# Nanobody variants against a Dasania acetyltransferase

The target is [ribosomal protein bS18]-alanine N-acetyltransferase from Dasania.

Target sequence: MSTAPLTIRPMQLADVDAVAALNLAATAYPWSPGQFIDSLQSHDCHLLVAGEQLLGFMVLQHSCGESCLLNIAIHPDFHQRGYAHFLLSQGLQRCIGANSSQCYLEVRASNTAAIALYFKTGFEEVGLRKNYYPAVQGREHAKIMIKKLPGSAGDKT

Starting nanobody, numbered sequentially rather than by an antibody scheme: QVQLQESGGGLVQAGGSLRLSCAASRSLPSNINMNWYRQPPGMQRELVATIFAGGITFYADSVKGRFTISRDRARNTVYLQMNSLKPEDTGVYYCNAEDDDDDDPNDDDYWGQGTQVTVSS

None of these binders has been made or assayed, and all structures and binding effects are computed.

## F58Y

Predicted binding of the target improves after F58Y. In CDR2, the binder's F58 rests against target L6 and F86. Tyrosine keeps both contacts, and its hydroxyl adds a hydrogen bond to target Q90, which probably accounts for the gain. Binder D102 also picks up a backbone hydrogen bond with target L117. This variant becomes the incumbent, the best design so far and the base for further mutations.

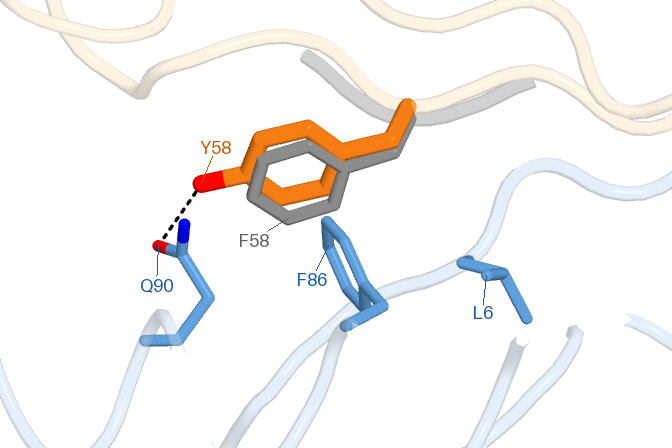
F58Y beside target L6, F86 and Q90, with the old side chain in gray, the new one in orange and target residues in blue. Only one of the repeated predictions is pictured each time, with dashes for its possible hydrogen bonds; only those that persist from model to model count as bonds in the text.

## N33T and D108V

The N33T/D108V variant loses a great deal of predicted affinity. N33 in CDR1 hydrogen-bonds to the backbone of target R81, whereas the shorter threonine makes no lasting contact. Binder I56 also loses target P5, and binder D100 loses contacts with target Q80 and R81. Position 108 in CDR3 has no stable partner either way, so N33T is the likelier cause, though it is not isolated. Both mutations are dropped.

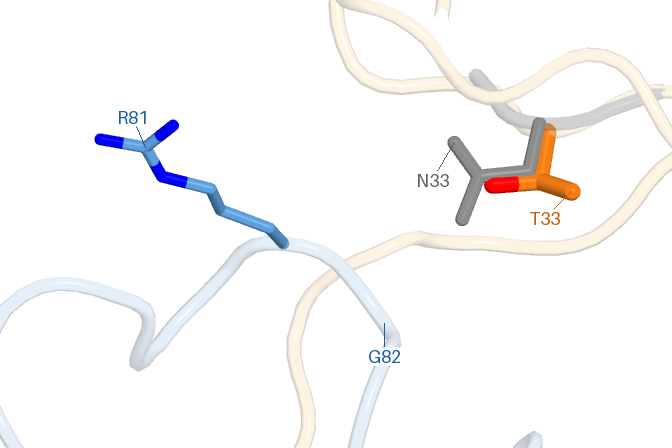
N33T with target R81 and G82.

## F52D

The F52D variant's modelled grip on the target is far looser than before. The ring of F52 in CDR2 lies against target L6, Y83 and F86, and with aspartate the binder cannot be placed reliably. A small, charged side chain is presumably a poor match for this hydrophobic patch. F52 stays.

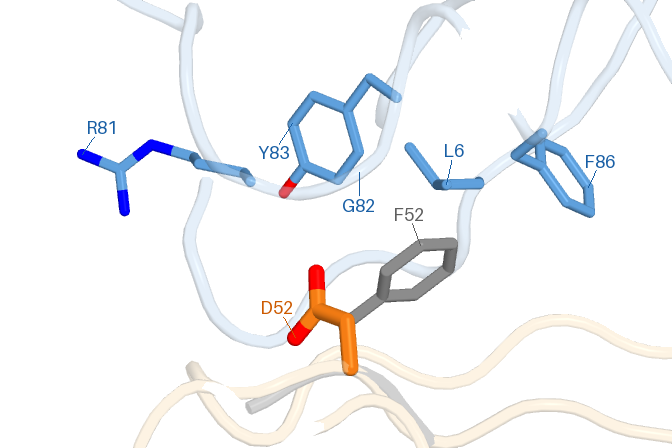
F52D laid onto the earlier design's pose, with target L6, R81, G82, Y83 and F86.

## G54D and D103G

Predicted binding remains comparable after G54D and D103G. In CDR2, position 54 goes from no regular contact to a salt bridge with target R81 and a hydrogen bond to target Y83. In CDR3, position 103 gives up a hydrogen bond to target Q80 and contact with A113, and the glycine only grazes target A116 and L117. A gain and a loss may be cancelling. The incumbent is unchanged.

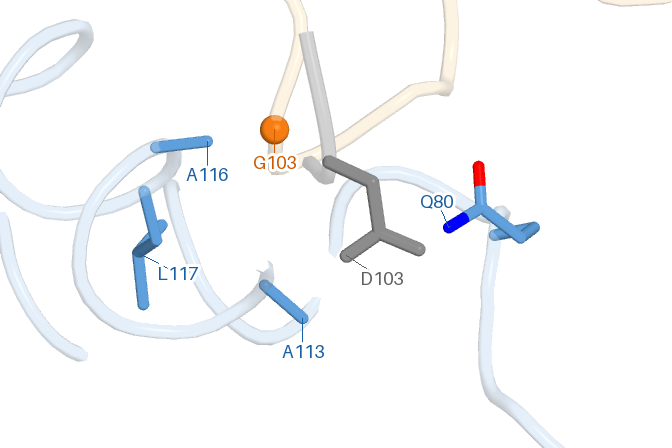
D103G with target Q80, A113, A116 and L117.

## D102W

The D102W variant is predicted to lose affinity heavily. D102 in CDR3 nestles against target G82, A84 and L117 and hydrogen-bonds to the backbone of A84 and H85, near the start of a helix. Exposed backbone NH groups at such a site generally welcome a carboxylate. Tryptophan cannot accept those bonds with its side chain and is probably too bulky. No dependable complex emerges, and D102 stays.

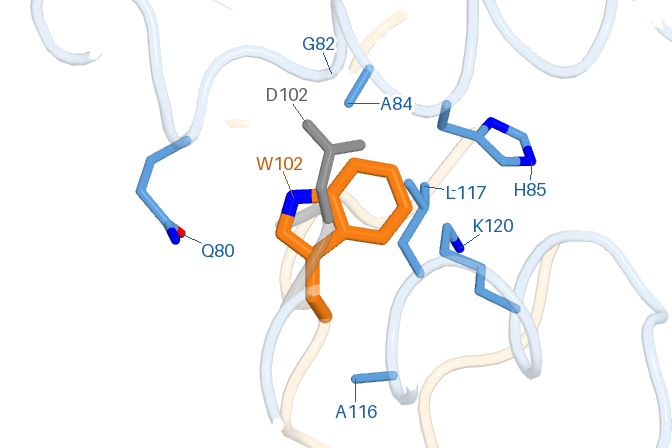
D102W with target Q80, G82, A84, H85, A116, L117 and K120.

## P29S

The P29S variant's predicted grip is looser than before. Neither residue at this CDR1 position holds a contact with the target. Elsewhere, the salt bridge to target K120 passes from binder D99 to D107, while binder D100 loses target Q80 and binder D102 loses its backbone bond to target L117. Proline may help set the loop's shape, but local contacts do not explain the result. P29 is kept.

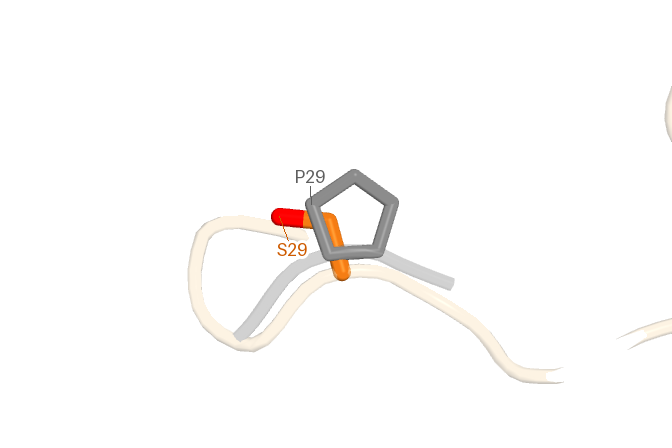
P29S, with no target residue close enough to be drawn.

## D104M

Computed binding deteriorates after D104M. D104 in CDR3 only brushes target A116 and K120, and methionine only brushes K120. Its binder neighbours lose more: D102 parts from target L117, and P105 from target A116. The mutation may shift the loop without finding a hydrophobic partner in return, and it is not kept.

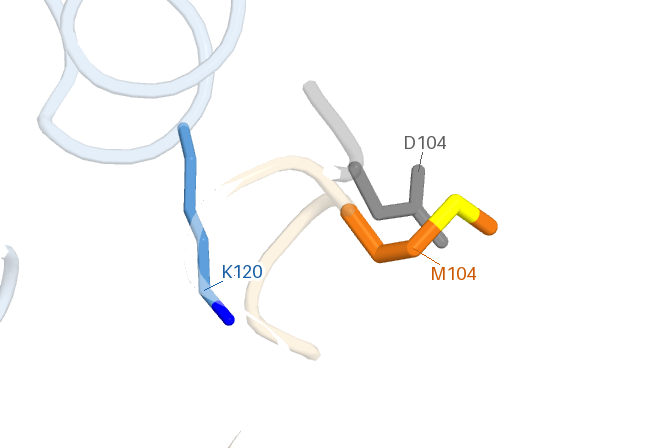
D104M with target K120.

## F52L and D100S

The F52L/D100S variant suffers a large loss of predicted affinity. Leucine replaces the ring that meets target L6, Y83 and F86. Serine replaces a CDR3 aspartate that lies along target Q80 and R81 and pairs its backbone with R81 and G82. The model finds no trustworthy binding position, and either mutation could be responsible. Both are discarded.

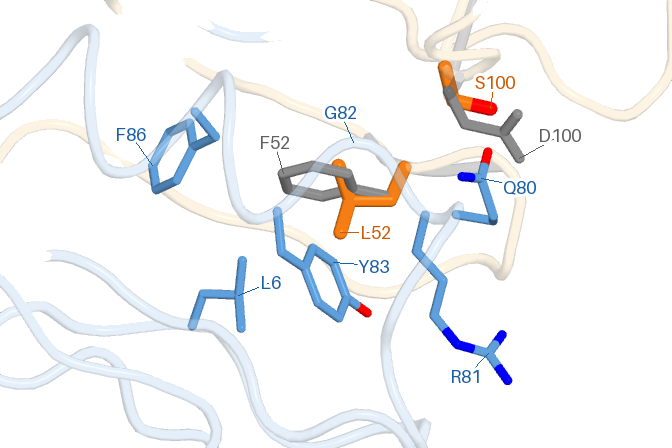
F52L and D100S laid onto the earlier design's pose, with target L6, Q80, R81, G82, Y83 and F86.

## D99W and D103A

The D99W/D103A variant's modelled hold on the target is looser than before. D99 in CDR3 forms a salt bridge with target K120, which the uncharged tryptophan hardly reaches. A103 keeps contact with target A113 but cannot hydrogen-bond to Q80. Binder D102 also loses target L117. Each mutation removes a polar interaction, so their shares cannot be separated. The incumbent stands.

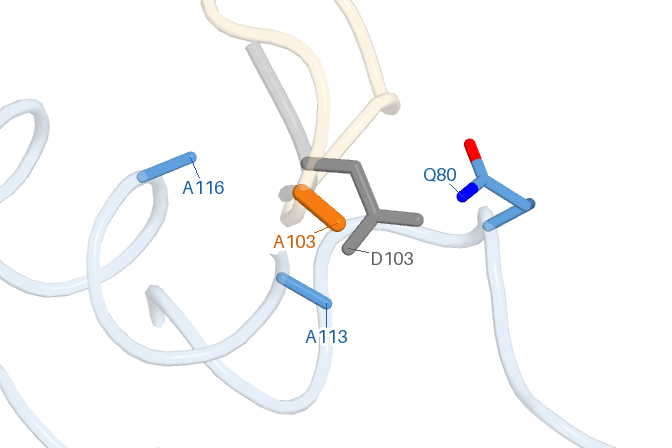
D103A with target Q80, A113 and A116.

## D103Y and D107S

Binding is predicted to improve after D103Y and D107S. Y103 trades the aspartate's hydrogen bond to target Q80 for broader contact across Q80, A113 and L117, a partly nonpolar surface that should suit a ring. D107, also in CDR3, only skims target K120, and serine has no persistent contact here. Binder D102 loses target L117 but gains a hydrogen bond to the backbone of target G82.

The tyrosine is the more visible explanation, although removing a charge from this very acidic loop could also help. Both mutations join F58Y in the new incumbent.

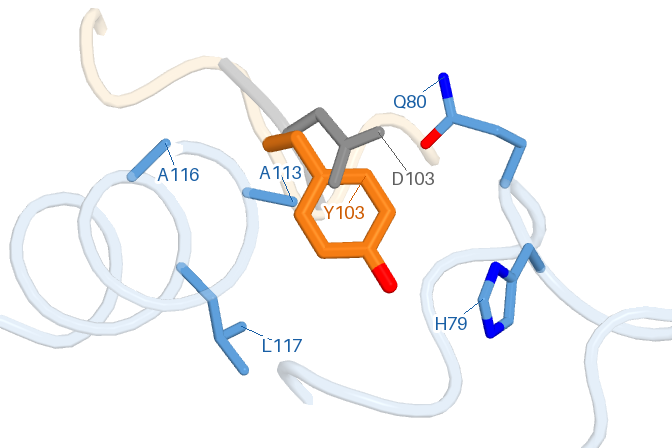
D103Y with target H79, Q80, A113, A116 and L117.

## D101E

The D101E variant keeps its predicted affinity. This CDR3 residue hydrogen-bonds to target K120 through its own backbone, which glutamate does equally well. That may be why the longer side chain matters little. Binder Y103 gains contact with target H79 to no clear benefit, and D101 stays.

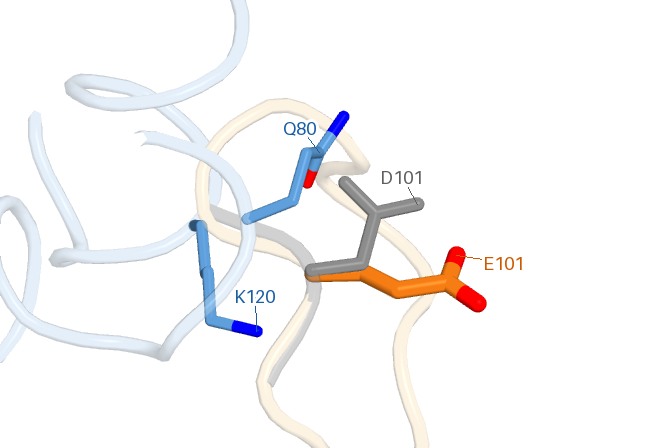
D101E with target Q80 and K120.

## D102G

The D102G variant's computed grip is much looser than before. In the incumbent, D102 fits against target G82 and A84 and hydrogen-bonds to the backbone of G82, A84 and H85. With glycine, the binder has no credible docked position. Since both a larger and a smaller residue fare badly, the carboxylate's bonds probably matter as well as its fit. D102 is retained.

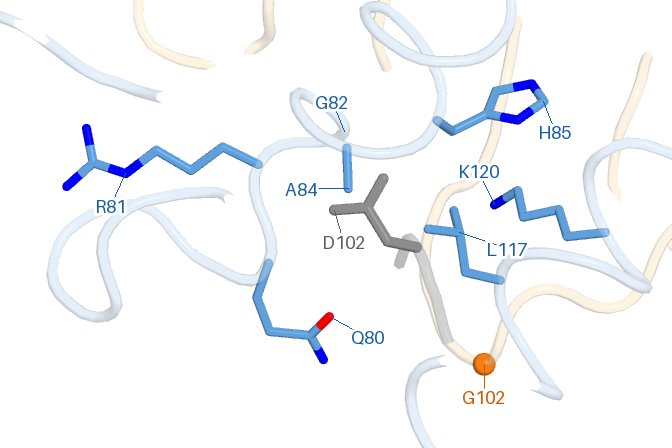
D102G laid onto the earlier design's pose, with target Q80, R81, G82, A84, H85, L117 and K120.

## E98D and Y103T

Predicted binding deteriorates after E98D and Y103T. E98 in CDR3 has only a glancing contact with target H85, while D98 hydrogen-bonds to it and forms a salt bridge with target K120. T103 keeps target A113 but loses Q80 and L117, and binder D102 regains target L117 while losing its bond to the G82 backbone. Losing the ring plausibly outweighs the new polar contacts, though the mutations are not separated. Neither is kept.

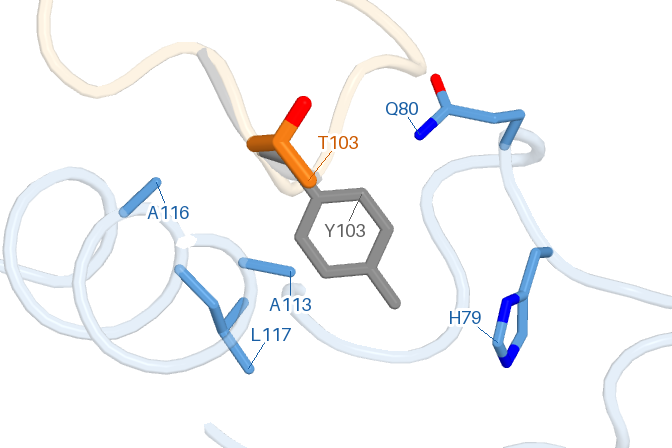
Y103T with target H79, Q80, A113, A116 and L117.

## F52Y and D102P

The F52Y/D102P variant is expected to lose affinity sharply. Tyrosine brings a hydroxyl to the patch of target L6, Y83 and F86. Proline removes the carboxylate that engages the target backbone at G82, A84 and H85, and it constrains the loop. The complex cannot be modelled with confidence. Given the earlier results at position 102, D102P could suffice, so this says little about F52Y. The incumbent remains.

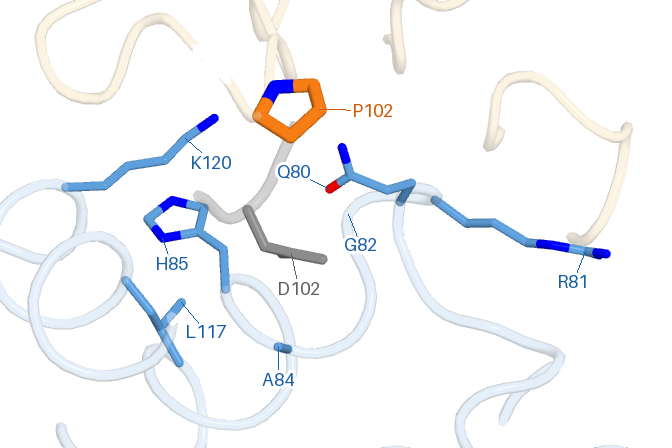
D102P laid onto the earlier design's pose, with target Q80, R81, G82, A84, H85, L117 and K120.

## Y103F and P105F

The Y103F/P105F variant's predicted hold is far looser than before. F103 still covers target Q80, A113 and L117, and F105 meets target F119 as the proline does. Binder D102 loses its bond to the backbone of target G82, but the contacts otherwise do little to explain so large a drop. The proline's restraint on CDR3 or the tyrosine's hydroxyl may matter. Both original residues stay.

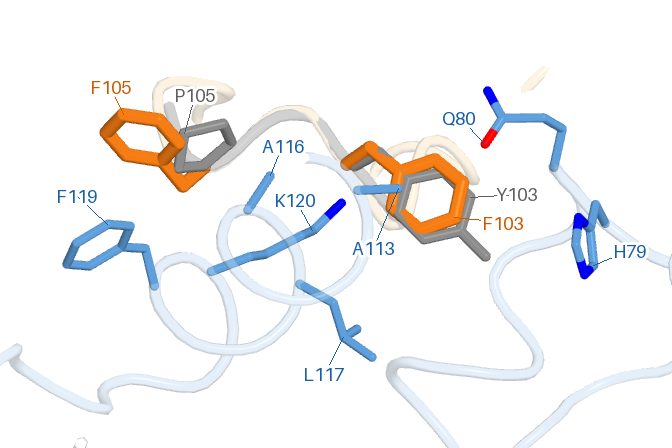
Y103F and P105F with target H79, Q80, A113, A116, L117, F119 and K120.

## Y103G

Modelled binding deteriorates severely after Y103G. The ring's contacts with target Q80, A113 and L117 give way to a faint touch on A116 and L117. This single mutation shows that the incumbent depends on Y103, probably for the surface it covers, although glycine may also loosen the loop. Y103 stays.

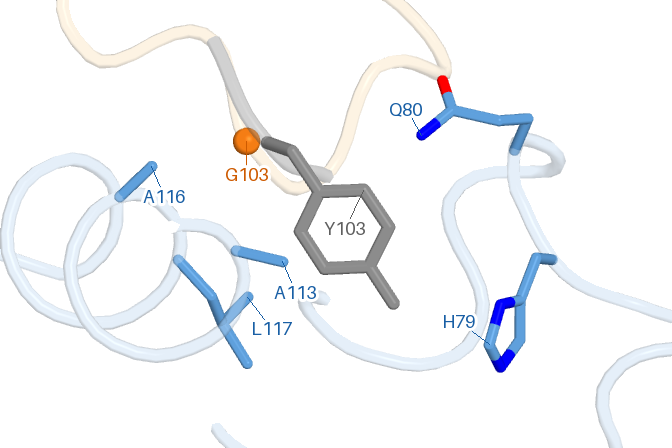
Y103G with target H79, Q80, A113, A116 and L117.

## G54D

The G54D variant gains predicted affinity. Where glycine makes no sustained contact, aspartate forms a salt bridge with target R81 and a hydrogen bond to target Y83, with no contact lost elsewhere. An acid suits this positively charged edge of the hydrophobic patch. The same bonds appear in the G54D/D103G variant, where D103G probably masks their benefit. G54D enters the incumbent.

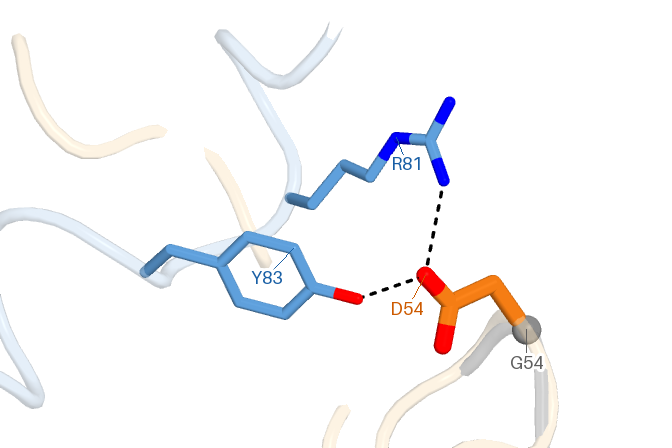
G54D with target R81 and Y83.

## A53S

The A53S variant's computed grip is no tighter or looser than before. Neither side chain at this CDR2 position engages the target consistently, so the hydroxyl apparently has little to offer. Binder Y59 gains contact with target P5, while binder D100 loses target Q80. A53 is kept.

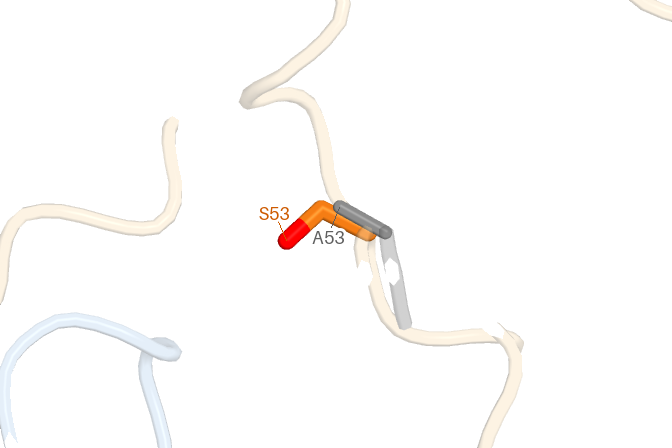
A53S, with no target residue close enough to be drawn.

## The final design

The best design overall carries G54D, F58Y, D103Y and D107S. It is predicted to bind far better than the starting nanobody, and its interface is modelled with confidence. In this model, binder S107 also hydrogen-bonds to target K120, and framework L47 touches target F86.

Final sequence: QVQLQESGGGLVQAGGSLRLSCAASRSLPSNINMNWYRQPPGMQRELVATIFADGITYYADSVKGRFTISRDRARNTVYLQMNSLKPEDTGVYYCNAEDDDDYDPNSDDYWGQGTQVTVSS

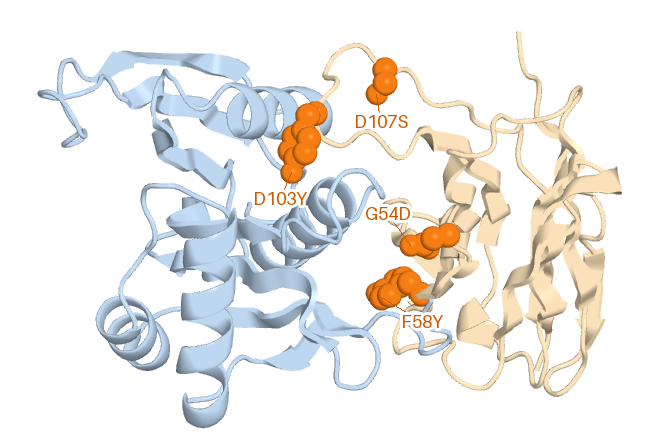
The whole final complex, with the target in pale blue, the binder in pale orange and the side chains that differ from the start as orange spheres.

## What the predictions favor

On the target's hydrophobic patch of L6, Y83 and F86, the predictions favor nonpolar and aromatic CDR2 side chains: F52, I56 and Y58, with the backbone of binder T57 paired to target L6. Polar groups help at the rim, where binder Y58 reaches target Q90 and binder D54 meets target R81 and Y83.

The target's backbone at G82, A84 and H85 calls for aspartate at binder position 102, and every variant that replaces it fares far worse. Next door, tyrosine at 103 is favored for covering target Q80, A113 and L117. Binder N33 and D100 on the target's R81 loop, D99 on target K120 and P105 on target F119 are prudent to keep, although each is changed only alongside another mutation.

The predictions argue against an acid at 52, any of the tested replacements at 102, and shrinking Y103. P29S and D104M are also disfavored, even though those positions make little or no contact, while D101E and A53S are tolerated without gain.